Side-chain replacements in an antibody against an anti-sigma factor antagonist

The target was a bacterial anti-sigma factor antagonist: MKIKSRIDESIAILEIEGSLSSEEKLIFEKEINQYVEKKLNLVLDLSKVTFIDSTTLGSLVKYYSIYRKENKHILMASINRQIYDVFQLTGIAKQIQIFDSTQKAIDFIRGS

The starting antibody Fv, numbered sequentially along each chain, was: VH: QVQLVQSGAEVKKPGSSVKVSCKASGYTFTVIPIHWVRQAPGQGLEWIGYIDPRNGNTEYNQKFKDKATITADESTNTAYMELSSLRSEDTAVYYCARGLQPLDYWGQGTLVTVSS VL: DIQMTQSPSTLSASVGDRVTITCSASSSIYLLHWYQQKPGKAPKLLIYTVDFLESGVPARFSGSGSGTEFTLTISSLQPDDFATYYCHQSDDSEQTFGQGTKVEVK

Modelled complex:
């Protein structure tokens, strides 16, 4: 798993590549926690994510609850069909907003 | 229609073991963990643990770590919980449930009675 | 592990009453869920992630709270609502339930 991060005018953008599995959960959470601490809205670009397991899906739901409590956004962008189907099947799409592109997610944050 | 169907009631002697099954249908078995929850007579719910059926990873309540073994068979869409070294205080209804975070669907429960 | 304490343990109420059940966590949590259980039946999910209503659950049920203090509210109690209610945290790798609150006929 590789993570590239940047900040675009007070929005953190994490570009994630590869597998989001339980073995990589600590690295993933460490990266997100720094932006939680900075109180920045977060966009996860999942365009290069190939796999996500139940433990990591559970972490996303927890981060959604954290961000919502702080009146901040955590948004998903650019997921492929297979990952989208997992989000639908598990019910995550009922809570976490998913955008076709990172730019659309950024635009959503800036228009709110 | 999501359904979890558990094996029937068991009567066991102290010191023996029991294996309860939970057959899942109506969804892709591997994408959502199966949890086990116990309820002793007249008591509340206790979480035992879960299994991720995709990779076999488990988490347990420390109270049950040496008592319960949770497994899954992807080929039959079935989760199992084995209880070892049974004692009278293990008498309870045992539920399976699925859930990523909330437990949204539950099995009907399996009564395990441990008596001499 | 995170201990969950419900209050009250038993609540006597009449049809039409506003019912409030509280759940206290021993440390701050984000993932709190509510279940209803009737005698001889499996628990049924009502509310997930503090305040999301599960599909098919009547709108008279609602959840609220944050940090260590959470509430399940039934705005106008119906005959079908006499049951035992449990809170459940899934924040920690070791998950826990509250001890339950029995809502019974006054």
């Amino acid at each position: 798993m590789k993570i590239k991060s940047r900040i675009d005018e007070s929005i953190a953008i994490l570009e994630i590549e590869g597998s989001l599995s339980s073995e990589e959960k600590l690295i993933f959470e460490k990266e997100i926690n720094q932006y939680v601490e900075k109180k920045l809205n977060l966009v996860l670009d999942l365009s290069k994510v190939t796999f996500i397991d139940s433990t990591t899906l559970g972490s996303l739901v927890k981060y959604y609850s954290i961000y919502r409590k702080e009146n901040k956004h955590i948004l998903m962008a650019s997921i492929n069909r297979q990952i989208y189907d997992v989000f639908q099947l598990t019910g995550i799409a009922k809570q976490i907003q998913i955008f076709d592109s990172t730019q659309k997610a950024i635009d959503f944050i800036r228009g709110s | 229609q999501v359904q979890l169907v558990q094996s029937g009631a068991e009567v066991k002697k102290p010191g023996s073991s029991v294996k309860v099954s939970c057959k899942a249908s109506g969804y892709t078995f591997t994408v959502i963990p199966i949890h086990w929850v116990r309820q002793a007579p007249g008591q509340g719910l206790e979480w035992i643990g879960y299994i991720d059926p995709r990779n076999g990873n488990t988490e347990y309540n420390q109270k049950f770590k040496d008592k319960a073994t949770i497994t899954a068979d992807e080929s039959t869409n079935t989760a199992y919980m084995e209880l070892s070294s049974l004692r009278s205080e293990d008498t309870a209804v045992y539920y399976c449930a699925r859930g990523l975070q909330p437990l949204d669907y539950w099995g009907q429960g399996t009564l395990v009675t441990v008596s001499s | 592990d995170i201990q969950m304490t419900q209050s009250p343990s038993t609540l006597s109420a009449s049809v039409g009453d506003r019912v409030t059940i509280t759940c206290s966590a021993s440390s701050s949590i984000y993932l709190l869920h509510w279940y209803q259980q009737k005698p001889g039946k499996a628990p049924k999910l009502l509310i997930y992630t503090v305040d999301f209503l599960e599909s098919g659950v009547p709108a008279r049920f609602s959840g609220s709270g944050s940090g260590t203090e959470f509430t399940l509210t039934i705005s106008s109690l119906q005959p079908d609502d006499f049951a035992t209610y449990y809170c459940h945290q899934s924040d920690d790798s070791e998950q826990t339930f509250g001890q339950g609150t029995k809502v019974e006929v006054k």

All structures and binding outcomes here come from computation, and none was measured.

The first variant was heavy V31M, in CDR-H1, where the valine lay against target Leu89. It ranked worse than the starting design, which remained the incumbent, or best design so far. No reliable pose emerged, so the methionine's contacts are unknown. Its long, flexible side chain may have suited this hydrophobic spot less well than a compact, branched one.

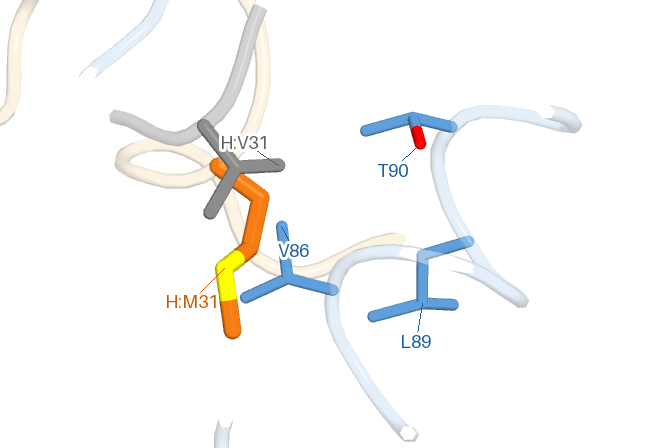
Heavy V31M near target Val86, Leu89 and Thr90, with the old side chain in gray, the new one in orange and target residues in blue. Throughout, dashed lines are the polar contacts of just the one model drawn; some don't hold up in repeat predictions, and the text doesn't count them.

Heavy L100I changed a CDR-H3 leucine that touched target Ser54, Leu57 and Ile92. Predicted binding was greatly improved, and this variant became the incumbent. The isoleucine still met Ser54 and Leu57 but contacted Thr90 in place of Ile92. The two side chains are equal in size and similarly hydrophobic, so the gain probably came from shape: isoleucine branches closer to the backbone.

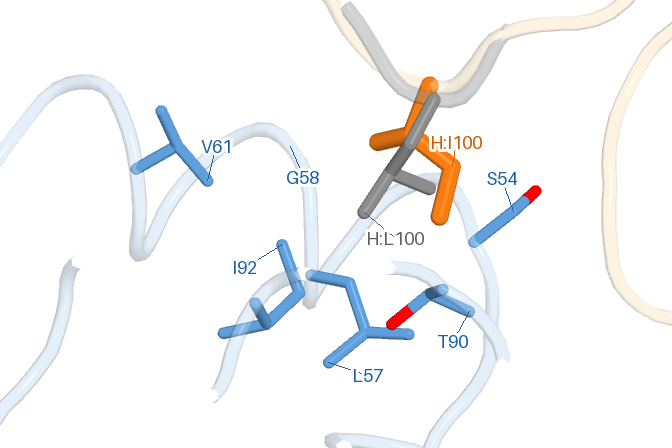
Heavy L100I among target Ser54, Leu57, Gly58, Val61, Thr90 and Ile92.

In CDR-L1, light Y30T replaced a tyrosine that rested on target Ser65, Ile66 and Lys69 and hydrogen-bonded to Ser65 through its backbone. The replacement was predicted to be neutral and was not kept. Threonine touched only Ser65, with a hydrogen bond that may have offset the lost ring contacts. Elsewhere, light Ser66 left target Lys69, and heavy Asp52 came close to the like-charged target Asp53.

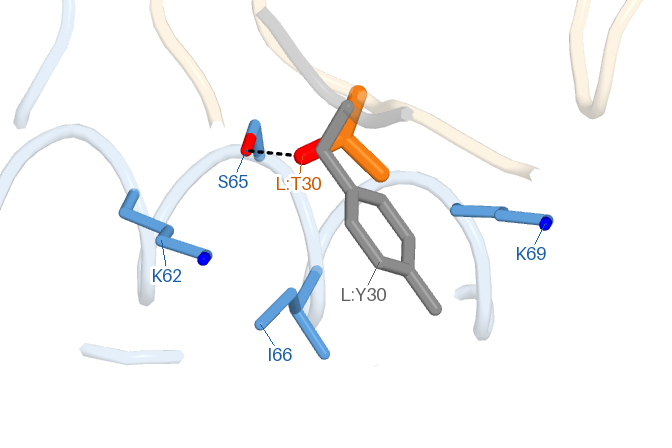
Light Y30T beside target Lys62, Ser65, Ile66 and Lys69.

Heavy R54G removed a CDR-H2 arginine that, in the incumbent, lay on target Phe51 and formed a salt bridge with target Asp53. Predicted binding was essentially unchanged, and the arginine stayed. Glycine made no lasting contact, which suggests that those interactions were worth little overall. An exposed salt bridge can cost about as much in lost hydration and mobility as it returns.

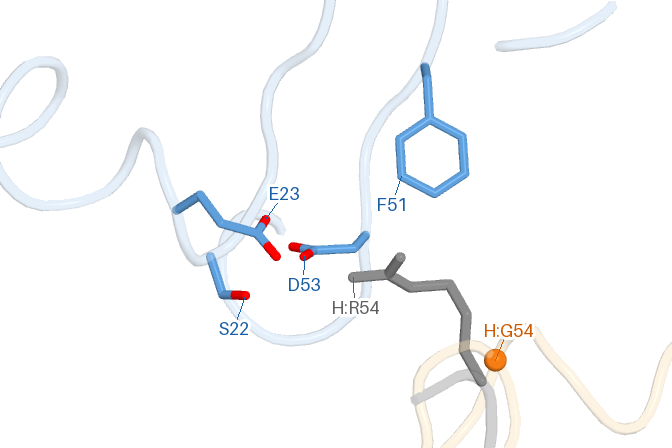
Heavy R54G near target Ser22, Glu23, Phe51 and Asp53.

Light Y30M returned to the tyrosine lying across target Ser65, Ile66 and Lys69. This variant ranked far worse than the incumbent and gave no trustworthy pose. Since threonine had been tolerated, loss of the ring alone was an unlikely explanation. Methionine is more flexible than either and lacks their hydroxyl group, which might matter on this partly polar surface.

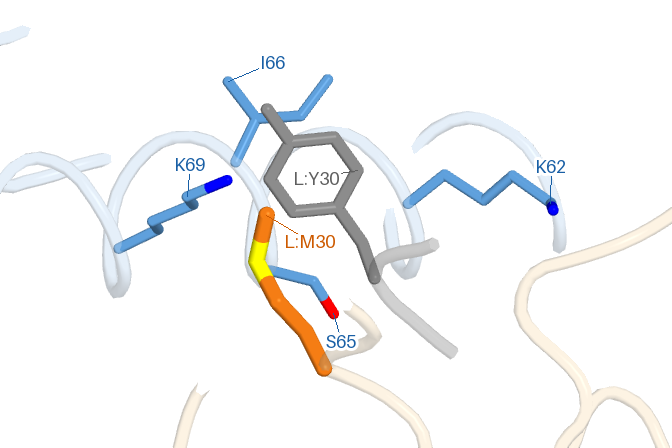
Light Y30M with target Lys62, Ser65, Ile66 and Lys69.

Heavy Q101T shortened a CDR-H3 glutamine that touched target Gly58 and Val61 and hydrogen-bonded to the Gly58 backbone. It outperformed the incumbent in silico and took its place. Threonine kept only the contact with Val61, so the gain came despite a lost hydrogen bond. A short side chain with a methyl group may sit more comfortably against valine than a long one ending in an amide.

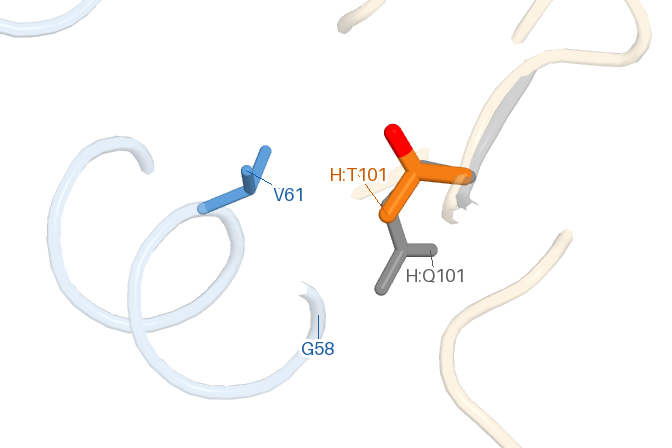
Heavy Q101T facing target Gly58 and Val61.

Next came heavy I32L, at a CDR-H1 isoleucine in contact with target Thr90. The replacement was predicted to be deleterious and was dropped. Leucine also reached Thr90, so the contacts did not explain the difference. Branching next to the backbone may have helped the fit or the shape of the loop.

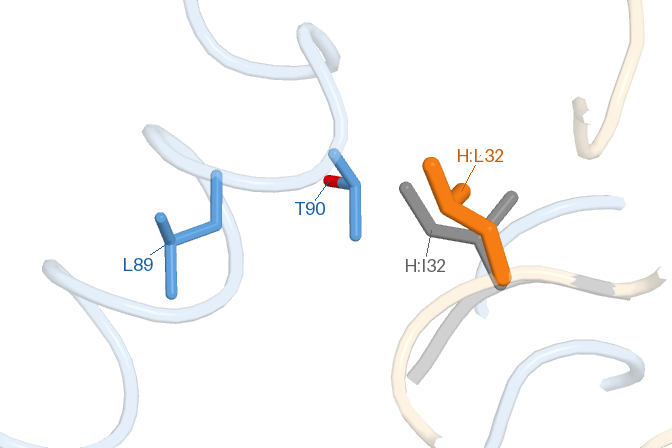
Heavy I32L next to target Leu89 and Thr90.

Heavy Y27H altered a CDR-H1 tyrosine that only grazed target Leu89. Predicted binding was reduced, and the incumbent stood. Histidine had no persistent contact with the target. So marginal a contact seems too little to explain the loss, and the smaller, more polar ring may instead have supported the loop less well.

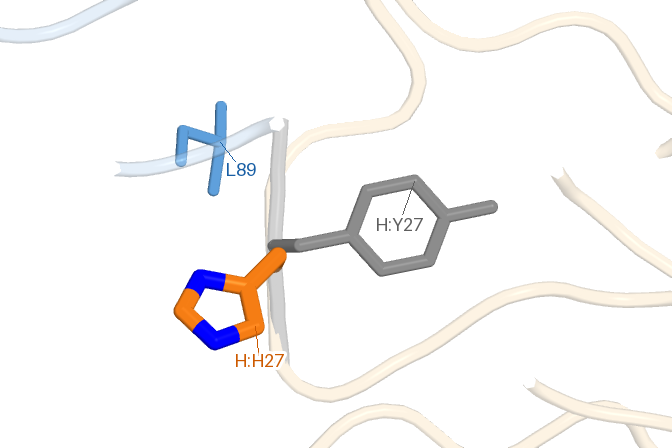
Heavy Y27H near target Leu89.

Light Y48V/F52Y changed two aromatic residues. Framework Tyr48 lay against target Gln95, while Phe52 in CDR-L2 spanned target Tyr64, Arg68 and Gln95. The pair underperformed in silico and was discarded. Valine hardly reached Gln95, and the new tyrosine touched and hydrogen-bonded to Arg68 but lost Tyr64 and Gln95. Light Tyr30 also lost its backbone hydrogen bond to target Ser65. Thinner coverage of Gln95 and Tyr64 was a plausible cause, though neither replacement was tested alone.

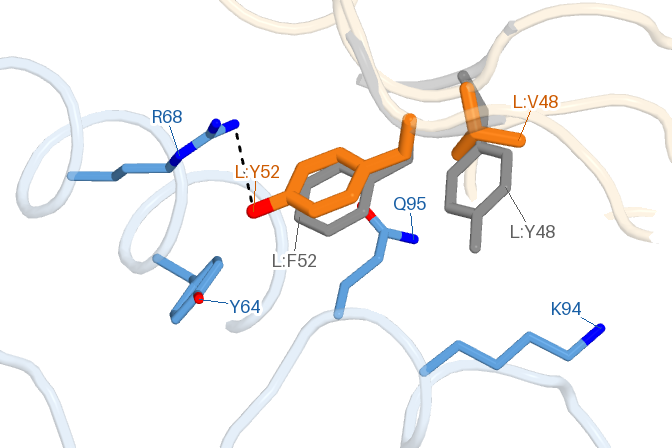
Light Y48V/F52Y around target Tyr64, Arg68, Lys94 and Gln95.

Heavy I100R put a positive charge where isoleucine met target Ser54, Leu57 and Thr90. It was expected to reduce affinity sharply and was not carried forward. The complex could not be modelled with confidence. Arginine was probably too long and too costly to bury in this largely hydrophobic site, even with target Asp53 nearby.

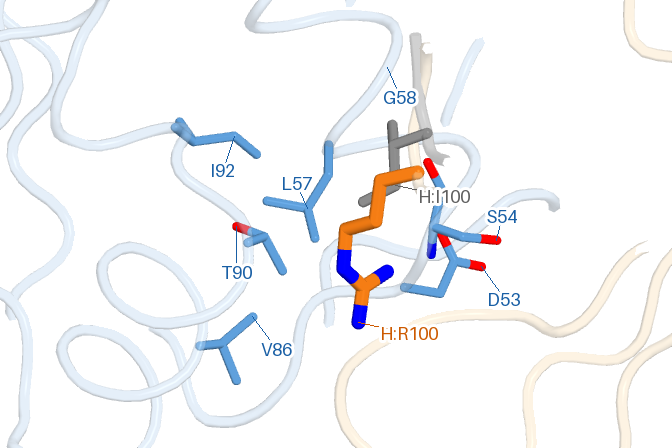
Heavy I100R among target Asp53, Ser54, Leu57, Gly58, Val86, Thr90 and Ile92.

Another variant combined heavy Y27F with light L31F. The heavy tyrosine skimmed target Leu89, and the light leucine, in CDR-L1, sat on target Val61 and Lys62. Together the replacements ranked far worse, leaving the incumbent in place. Heavy Phe27 still just brushed Leu89, but light Phe31 met Val61 and Ser65, and the pose moved. Light Tyr30 gained target Tyr64 while losing Ile66, Lys69 and its bond to Ser65. New hydrogen bonds, from heavy Thr101 to target Gln95 and from the light Ser28 backbone to target Lys69, evidently did not compensate. The bulkier ring at light position 31 may have forced the move, but the two effects could not be separated.

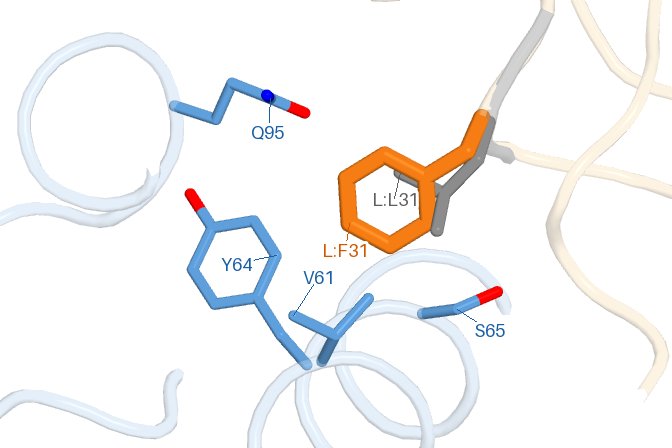
Light L31F with target Val61, Tyr64, Ser65 and Gln95, with the old binder laid onto the new pose.

Light D51E lengthened a CDR-L2 aspartate that formed a salt bridge with target Arg68. Predicted binding was greatly reduced, so the aspartate was retained. Glutamate made the same bridge, but neighboring light Phe52 lost contact with target Gln95. The extra methylene may have disturbed the local spacing, although the contacts only partly accounted for so large a drop.

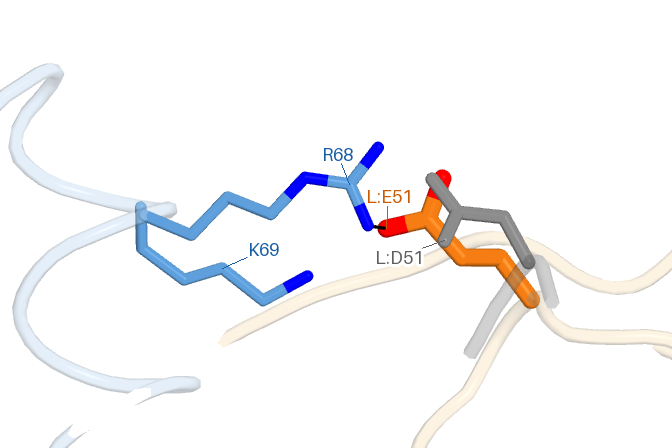
Light D51E opposite target Arg68 and Lys69.

Light L31I exchanged the leucine on target Val61 and Lys62 for its isomer. The variant ranked about level with the incumbent and was not adopted. Isoleucine touched the same residues, suggesting that this site accepted either branching pattern in an aliphatic side chain of that size.

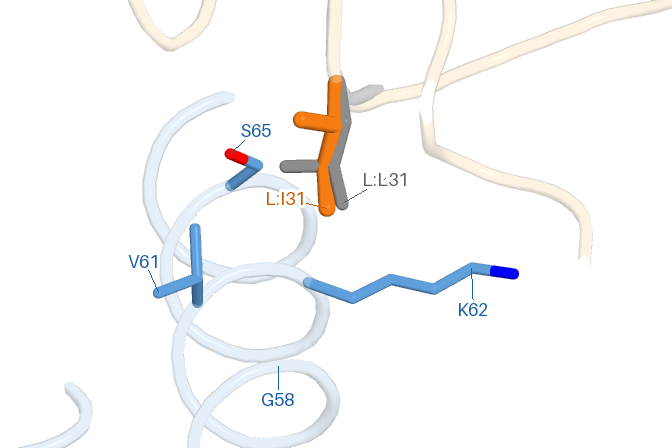
Light L31I beside target Gly58, Val61, Lys62 and Ser65.

Heavy V31L/P102N paired a change at the valine touching target Leu89 with one at a CDR-H3 proline that had no regular target contact. The combination was expected to enhance affinity and became the new incumbent. Leucine stayed on Leu89, and asparagine likewise made no stable contact. Nearby, heavy Ile100 gained target Ile92 and heavy Thr101 gained target Gly58. Removing the proline may have let CDR-H3 settle closer, or leucine may have supplied extra surface without methionine's flexibility. Neither replacement could be credited alone.

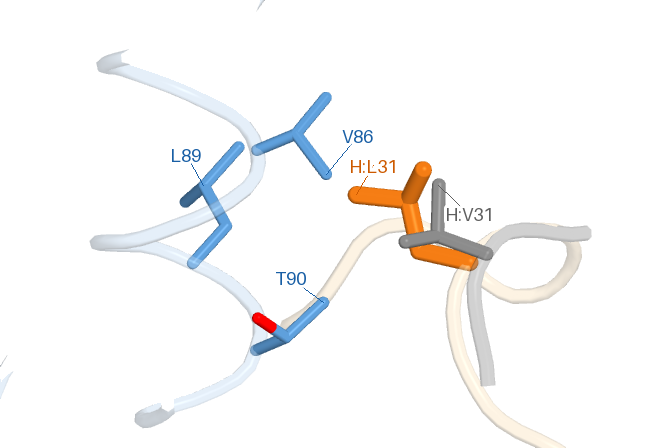
Heavy V31L near target Val86, Leu89 and Thr90.

Light E94P replaced a CDR-L3 glutamate that did not engage the target consistently. It performed much like the incumbent in silico and was set aside. Proline also stayed clear, so the lost charge and stiffer backbone apparently mattered little here.

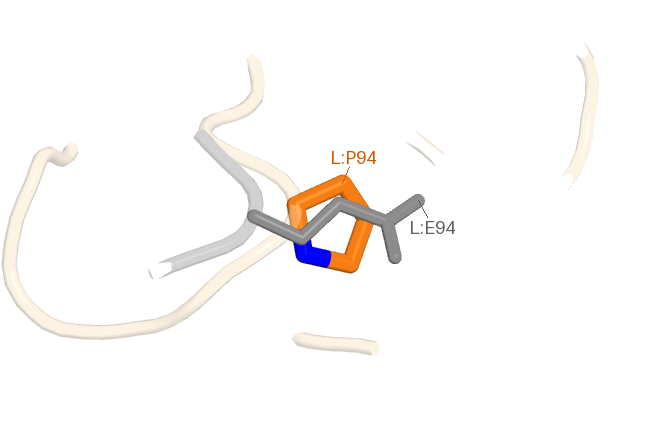
Light E94P, with no target residue close enough to be drawn.

Light V50I/S93L enlarged a valine in CDR-L2 and a serine in CDR-L3, neither in sustained contact with the target. Predicted binding was about unchanged, and neither replacement was kept. Isoleucine just reached target Ser65, leucine found no partner, and light Ser66 lost target Lys69. The added hydrophobic bulk seemed to have little to rest against.

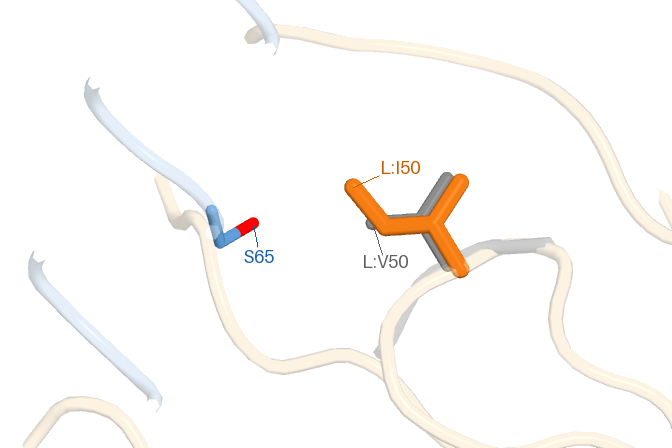
Light V50I near target Ser65.

Heavy I100Y introduced an aromatic ring at the isoleucine that now contacted target Leu57, Thr90 and Ile92. The replacement was predicted to be strongly deleterious and was rejected. As with arginine, no dependable pose resulted. Both side chains are larger than leucine or isoleucine and have polar ends, which suggests a snug site that favors aliphatic residues.

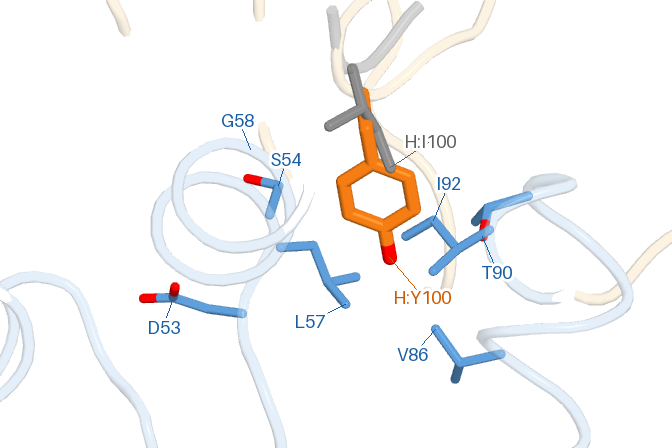
Heavy I100Y among target Asp53, Ser54, Leu57, Gly58, Val86, Thr90 and Ile92.

Light T49N changed a CDR-L2 threonine that hydrogen-bonded to target Gln95. It ranked about the same, and the incumbent held. Asparagine bonded to both Gln95 and target Ser65, while light Tyr30 lost its backbone bond to Ser65. The new hydrogen bond probably just substituted for the old one.

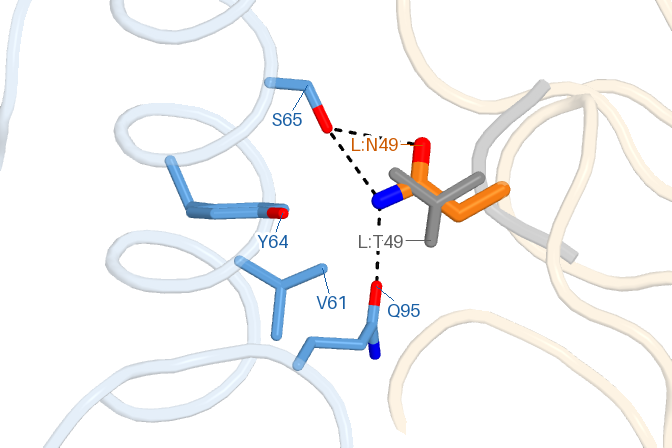
Light T49N with target Val61, Tyr64, Ser65 and Gln95.

The best design overall carried heavy V31L/L100I/Q101T/P102N and the original light chain. It ranked far better than the start and had a confidently predicted interface. Its sequence was: VH: QVQLVQSGAEVKKPGSSVKVSCKASGYTFTLIPIHWVRQAPGQGLEWIGYIDPRNGNTEYNQKFKDKATITADESTNTAYMELSSLRSEDTAVYYCARGITNLDYWGQGTLVTVSS VL: DIQMTQSPSTLSASVGDRVTITCSASSSIYLLHWYQQKPGKAPKLLIYTVDFLESGVPARFSGSGSGTEFTLTISSLQPDDFATYYCHQSDDSEQTFGQGTKVEVK

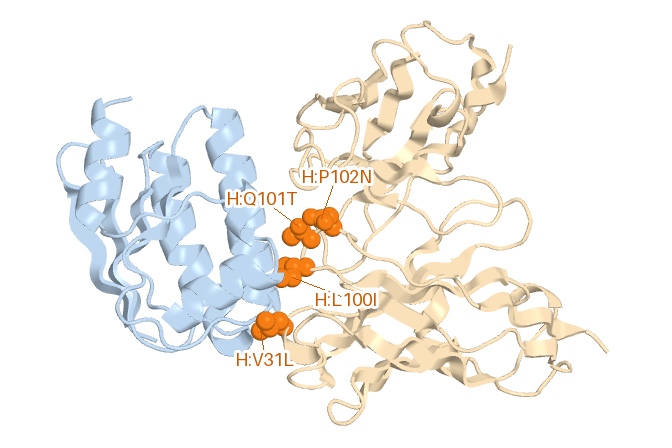
The final complex, with the target in pale blue, the binder in pale orange and side chains that differ from the start as orange spheres.

Against this target, the predictions favor compact, branched side chains on the mostly hydrophobic helical surface. The clearest preference is for isoleucine at heavy position 100, against target Leu57, Thr90 and Ile92, with threonine at heavy 101 over target Gly58 and Val61. Heavy Ile32 suits target Thr90, and heavy Leu31 covers target Leu89, though its benefit appeared only together with heavy Asn102. Tyrosine is preferred to histidine at heavy 27. Heavy Pro33 and Asp52 meet target Ser54 but were never varied, while heavy Arg54 appears dispensable.

On the light chain, the predictions favor leucine or isoleucine at position 31, against target Val61 and Lys62, and tyrosine or threonine at position 30, by target Ser65. They support keeping light Tyr48 and Phe52 as a pair over target Tyr64, Arg68 and Gln95, with a small hydrogen-bonding residue at light 49. Target Arg68 is better served by aspartate than glutamate at light 51, and the untested light Asp91 provides a salt bridge to target Lys62.

The predictions argue against arginine or tyrosine at heavy 100, methionine at heavy 31 or light 30, leucine at heavy 32 and, less certainly, phenylalanine at light 31. In general they favor side chains that fit the available space over extra bulk or extra hydrogen bonds.